Fitting a nanobody to a HlyU family transcriptional regulator

The site on this HlyU family transcriptional regulator, from Reinekea sp., poses a problem of mixed chemistry. Its strands and adjoining loops present aliphatic and aromatic side chains interspersed with hydroxyls and charges of both signs. A binder has to cover nonpolar surface without stranding the polar groups beside it.

Target sequence: MFGWLTKMKTKTPKMPVYEWTEYKGYRICAAPTAEGSQYRVGGIIEKDGEILRSHTFIRADVMPSATEASAISLSKARLMVDQLGDRVFSE

Starting nanobody (VHH): EVQLQASGGGLVQAGGSLRLSCAASGSTSKPIVMAWYRQSPGKERELVAKSFPEVTSYADSVKGRFTISNDAAKNTVDLQMNSLKPEDTAVYYCNALYLLKDDSDGKLKSVWGQGTQVTVSS

In silico complex, binder last:
């Protein structure tokens, strides 16, 4: 009786910040980076095609929570898609 | 002076498996992103798999067959390649992206390893 219930008592907190979201034919993901007790804004923008196109961005912004950093990261990713489109993959 | 060392390439028959490893050496901070690319003669280098903390992505042509993973004990990024096809024949390169400390806003330094040849015979 005990064995099957013990796994339900220790749930690890989830970080939904690392989920892919579709946006205007791209997919974007918040990927904030832990720096001590703060989180640096950053993320990924991708587009499928004949080859996978992928762009990683990092910003100077740091936030005290991963949730807050993720919201800002997604907002910046959406803005980059809106302003640049496929040019986001140009280097 | 970060250096990336890729290993594990070779000749394998179609349907076979190989495991590539990429080790970073030198006095550095940890990379933000590790990735594997491949290039066939006369073609553009293409992204195969990309690994971030808690996030991975794959080219459609390798989904379900290849798995990128970080091995913290070995400090490597590995690419497990299963169900290999002749179309997977290429030079495979590992790549790491580092945050530049002098200018952190949008600036990443890209470091490349030497390629390792993977040849899949039919």

All structures and binding effects described here are computed predictions, and none has been measured. Numbering runs sequentially along each chain, with no antibody scheme. Every replacement is in the binder, and each mutant is made from, and compared with, the best design so far.

1. G106->W, in CDR3, is expected to give a weaker binder. The glycine makes a backbone-to-backbone hydrogen bond with target I58. Tryptophan gives that up and lies against target R40, I58, R59 and A60, while binder L97 takes over from L108 in packing on target T56. The added surface apparently does not pay for the lost bond and the rearranged loop, so the starting design stays.

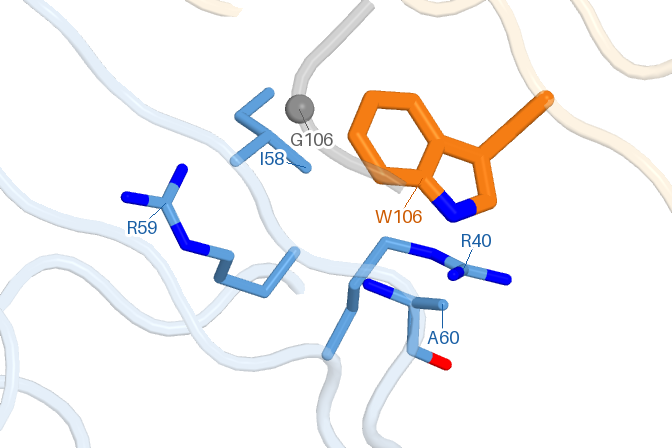
G106->W by target R40, I58, R59 and A60, with the old binder laid onto the new pose, the old side chain gray, the new one orange and target residues blue. Here and below, any dashes link polar atoms that lie close in one sampled model; the text counts only contacts that most of the models share.

2. G106->L leaves computed binding about the same. Leucine also forfeits the backbone bond, packing instead on target R40, I58 and R59. Binder K101 gains a salt bridge to target E35 but approaches the like charge of R40, and binder L99 and L108 lose their packing on target R40 and T56, respectively. Gains and losses seem to cancel, and glycine remains.

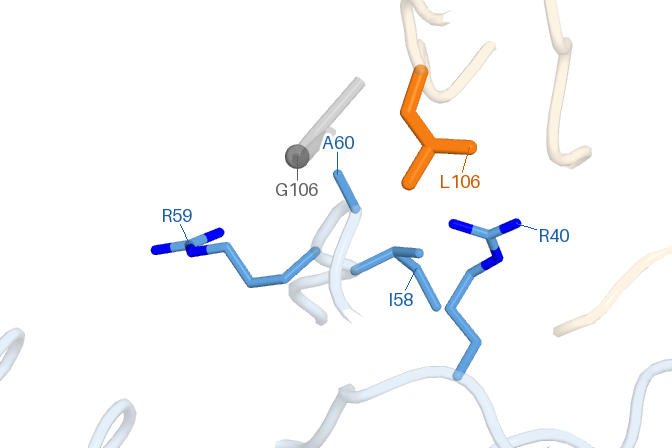
G106->L by target R40, I58, R59 and A60, with the old binder laid onto the new pose.

3. With L97->E, in CDR3, the modelled interface improves. Leucine and glutamate alike only graze target T56, and the new charge finds no salt-bridge partner on the target. Elsewhere, binder S57 begins to pack on target W20, but the contacts offer no clear explanation for the gain. This mutant becomes the best design so far.

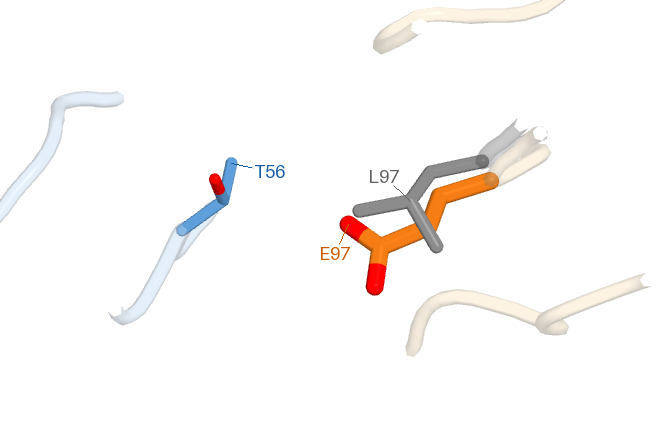
L97->E shown with target T56.

4. K50->H, in CDR2, sends computed binding sharply down. Lysine hydrogen-bonds to target S54 and T56, neighbors on one face of a strand, and also packs on S54. Histidine abandons both, packing on target I44 and hydrogen-bonding to target E46. A short, rigid ring probably cannot span the hydroxyls as a flexible chain ending in an ammonium group can. Lysine stays.

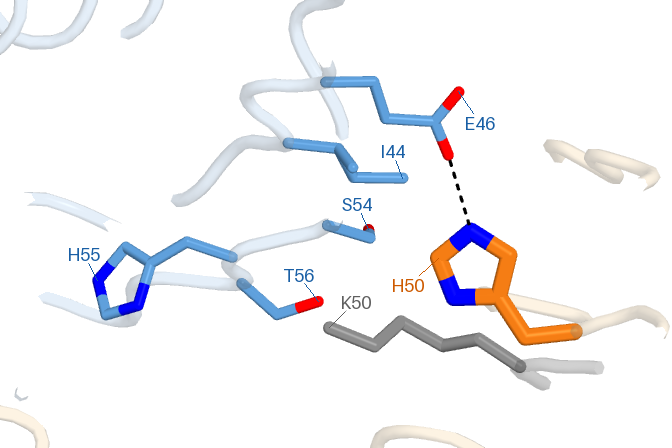
K50->H among target I44, E46, S54, H55 and T56.

5. P53->N, in CDR2, is expected to make a much stronger binder. Proline has no steady contact with the target. Asparagine hydrogen-bonds to the backbone of target A31 and P32, and both bonds to and packs on target T33. Binder F52 also settles against target G43, although binder I32 loses target I58 and binder L108 loses target T56. The likely benefit is an amide, able both to donate and to accept, meeting polar groups that proline leaves unused. N53 is carried forward with E97.

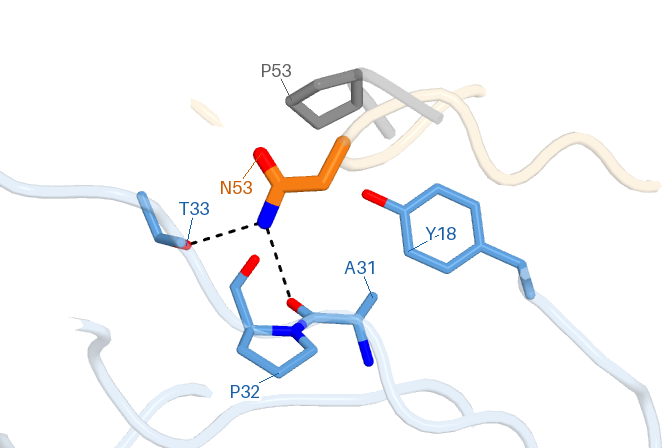
P53->N with target Y18, A31, P32 and T33.

6. Y58->F, in CDR2, has an essentially neutral predicted effect. Either ring only brushes target R27 and L52, so the tyrosine hydroxyl appears to have no job at the interface. The replacement is not kept.

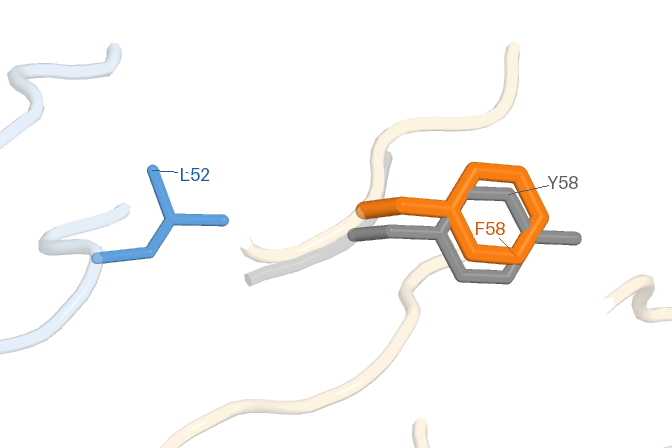
Y58->F shown with target L52.

7. The K50->Q mutant scores below the best design so far. Glutamine retains the hydrogen bond to target S54, but loses the packing there and the bond to target T56. New contacts from binder I32 and F52 to target I58 do not compensate. As with histidine, a shorter and largely uncharged side chain seems unable to serve both hydroxyls, and lysine is retained.

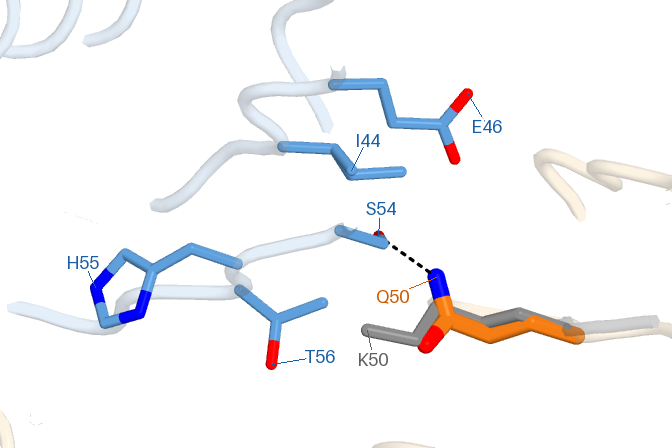
K50->Q among target I44, E46, S54, H55 and T56.

8. L108->F, in CDR3, scores about level with the best design so far. Leucine at this stage packs on target I58, and phenylalanine reaches target T56 as well. The position evidently has room for a ring, but the wider contact brings no predicted advantage, and leucine stays.

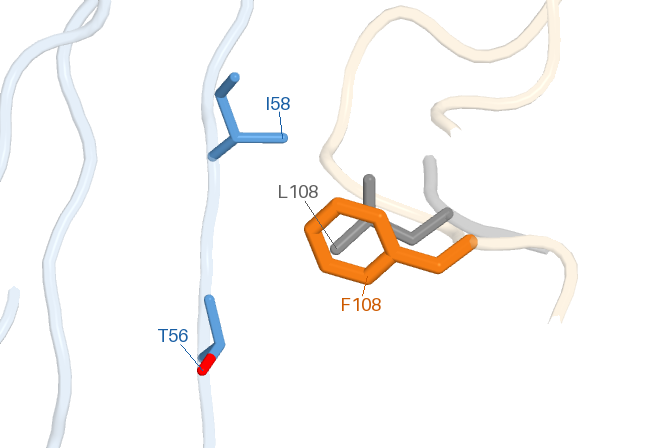
L108->F beside target T56 and I58.

9. With G106->F, computed binding goes up. In this background, the glycine has only a glancing contact with target I58 and no longer makes the backbone bond. Phenylalanine covers target R40, I58, R59 and A60, where a flat ring can rest on nonpolar side chains and the aliphatic stems of the arginines. Tryptophan reaches the same residues in mutant 1, but at the price of that bond, so the difference may reflect the background as much as ring size. F106 joins E97 and N53 in the best design so far.

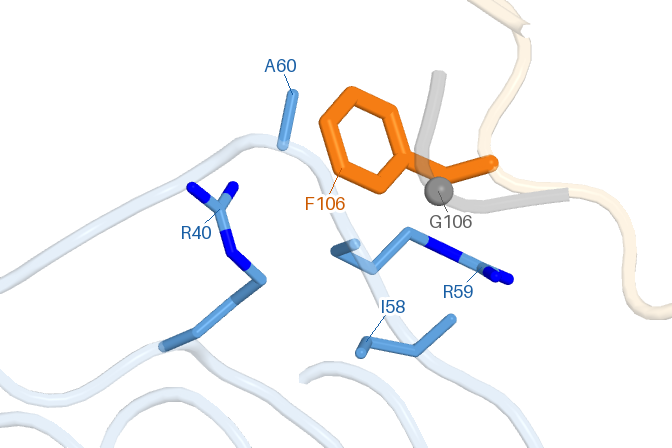
G106->F with target R40, I58, R59 and A60.

10. K50->Q, now made alongside F106, has a strongly negative predicted effect. Lysine still bonds to target S54 and T56 in the parent, whereas the mutant cannot be placed on the target with confidence, so its contacts cannot be interpreted. The direction agrees with mutant 7 and suggests that the new CDR3 packing is no substitute for the lysine, which stays.

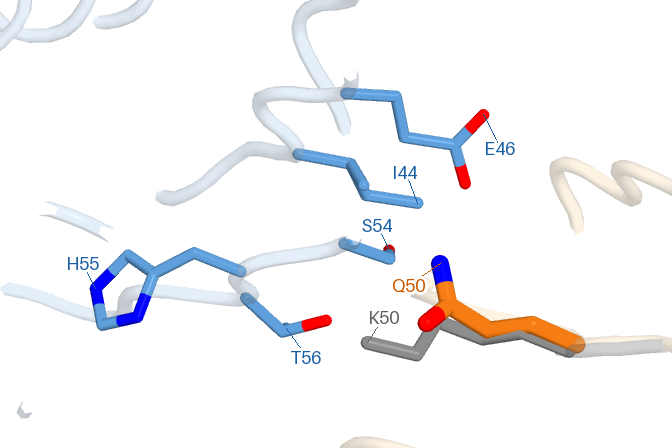
K50->Q with target I44, E46, S54, H55 and T56, the mutant laid onto the earlier design's pose.

11. With V55->S, in CDR2, the modelled interface deteriorates badly. Valine nestles among target Y18, W20, C29, A31 and I44, a largely hydrophobic cluster. Serine makes only faint contact there and no longer meets W20. Further along, binder Y58 and D60 gain backbone hydrogen bonds to target R27 and D48, and binder A59 packs on target L52. These do not offset what is probably an underfilled hollow with a hydroxyl in nonpolar surroundings. Valine is kept.

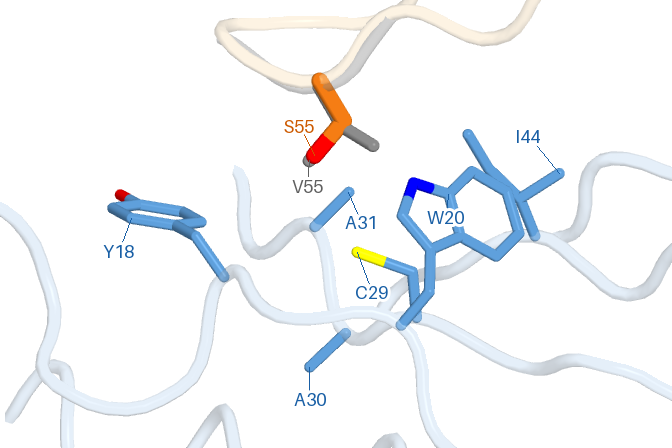
V55->S among target Y18, W20, C29, A30, A31 and I44.

12. N53->D is expected to yield a weaker binder. Aspartate still packs on target T33, but the hydrogen bonds to T33 and to the backbone of target A31 and P32 give way to a bond with target Y18. The pose shifts, and binder F52 comes against target T33. The two side chains have nearly the same shape, so the likely cause is the change from amide to carboxylate, which cannot donate to a backbone carbonyl. Asparagine remains.

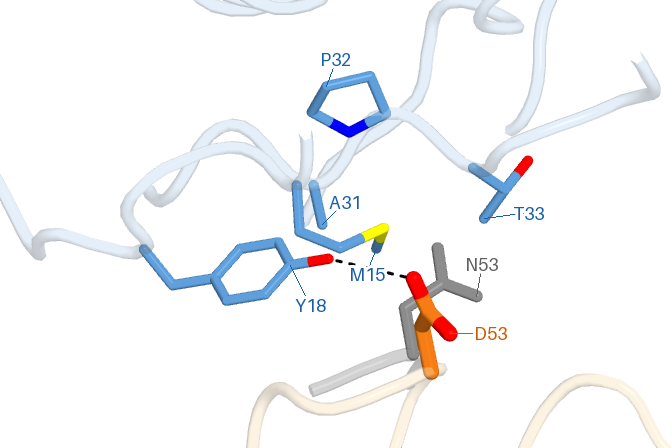
N53->D with target M15, Y18, A31, P32 and T33.

13. The F52->R mutant, changed in CDR2, scores far below the best design so far. Phenylalanine lies on target A31, G43, I44 and T56, where the glycine's lack of a side chain lets a ring come close to the strand. Arginine keeps much of this contact, trades target G43 for G42, and adds hydrogen bonds to the backbone of target A31 and F57. Those bonds probably cannot repay the cost of burying a charge and losing the flat aromatic face. Phenylalanine stays.

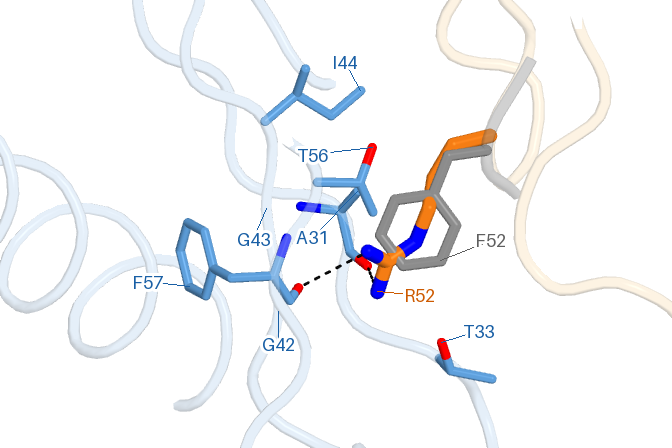
F52->R among target A31, T33, G42, G43, I44, T56 and F57.

14. Y58->F, repeated with F106 present, makes no appreciable difference to computed binding. Both side chains again sit at the fringe of target R27 and L52, supporting the view that the hydroxyl matters little. Tyrosine is left in place.

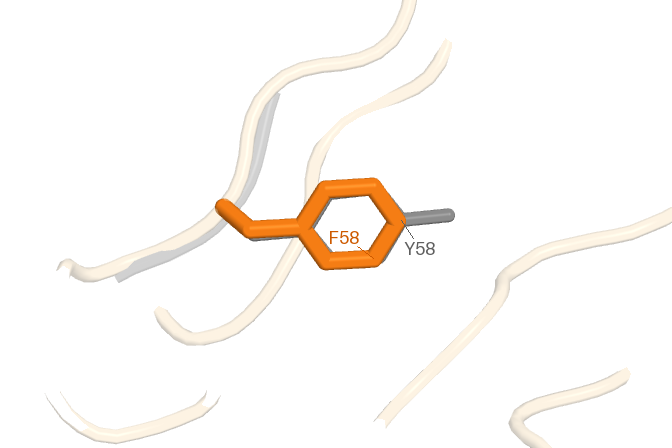
Y58->F, with no target residue close enough to be drawn.

15. V33->T, in CDR1, is expected to bind about as well as its parent. Threonine has the branched shape of valine and preserves the packing on target T56, though binder S57 loses its contact with target W20. Shape may count for more than polarity against this partly polar neighbor. The replacement is not adopted.

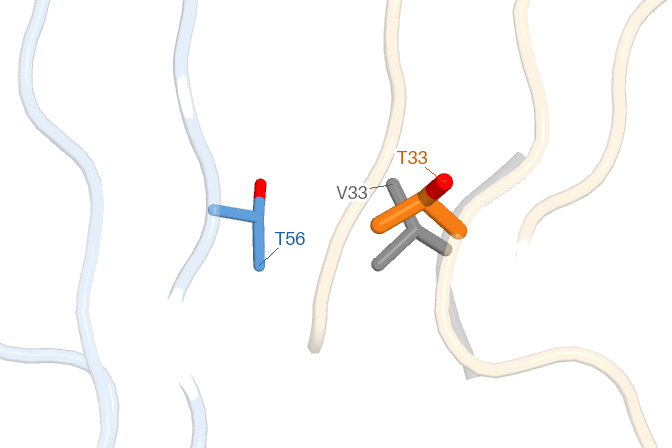
Binder V33->T beside target T56.

16. For F106->R, the predicted effect is negative. Arginine still packs on target I58 and R59, but loses the ring's packing on target R40 and A60 and brings its own positive charge close to R40. Repulsion and poorer coverage plausibly act together at this basic patch, and phenylalanine is retained.

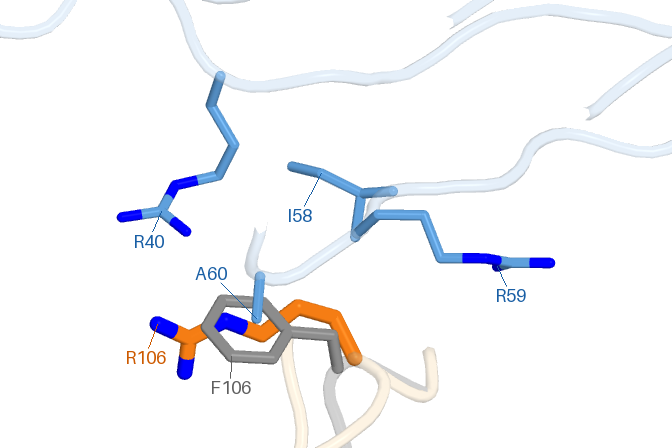
F106->R with target R40, I58, R59 and A60.

17. L99->V, in CDR3, leaves the modelled interface about as good as before. Leucine packs on target I58, which the shorter valine scarcely reaches. That contact seems dispensable, perhaps because binder F106 and L108 also cover I58. The best design so far is unchanged.

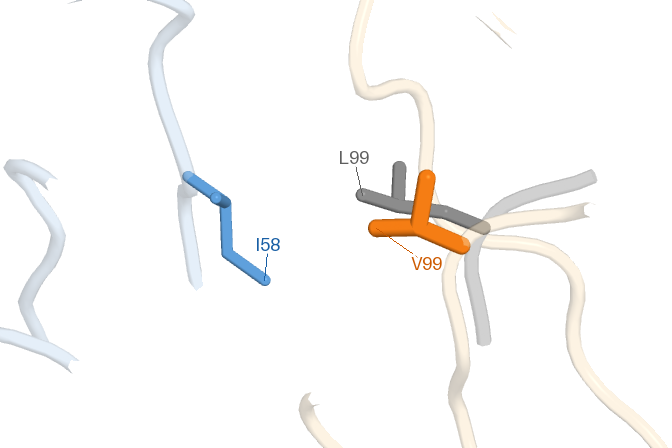
L99->V shown with target I58.

The best design overall is mutant 9, which carries P53->N, L97->E and G106->F. It is expected to be a much stronger binder than the start, and its interface is modelled with confidence.

Final sequence: EVQLQASGGGLVQAGGSLRLSCAASGSTSKPIVMAWYRQSPGKERELVAKSFNEVTSYADSVKGRFTISNDAAKNTVDLQMNSLKPEDTAVYYCNAEYLLKDDSDFKLKSVWGQGTQVTVSS

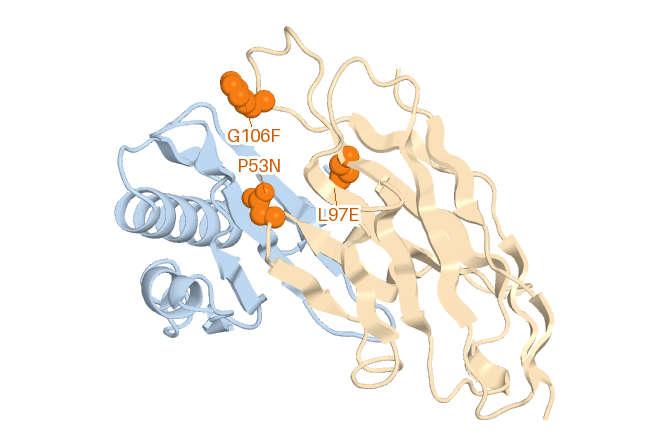
The final complex, with the target pale blue, the binder pale orange and the side chains that differ from the start as orange spheres.

Against this target, the predictions favor an interface carried by CDR2, with closely matched chemistry at each position. Binder 50 wants lysine to bridge the hydroxyls of target S54 and T56. Binder 52 wants an aromatic face over target A31, G43 and I44. Binder 53 wants a neutral amide for target T33 and the backbone of A31 and P32, and binder 55 a compact hydrophobe for the cluster around target Y18, W20 and C29.

In CDR3, the predictions favor phenylalanine at 106, across target R40, I58, R59 and A60, at least once N53 is present and the glycine's backbone bond has gone. They also favor glutamate at 97, for reasons the contacts leave open. Binder positions 33, 58, 99 and 108 tolerate the conservative replacements tried, without gain.

The modelled liabilities are a shorter side chain at 50, a positive charge at 52 or 106, a carboxylate at 53 and a small polar group at 55. New hydrogen bonds accompany several of these losses, so they are a poor trade when they displace well-fitted packing or an existing polar network.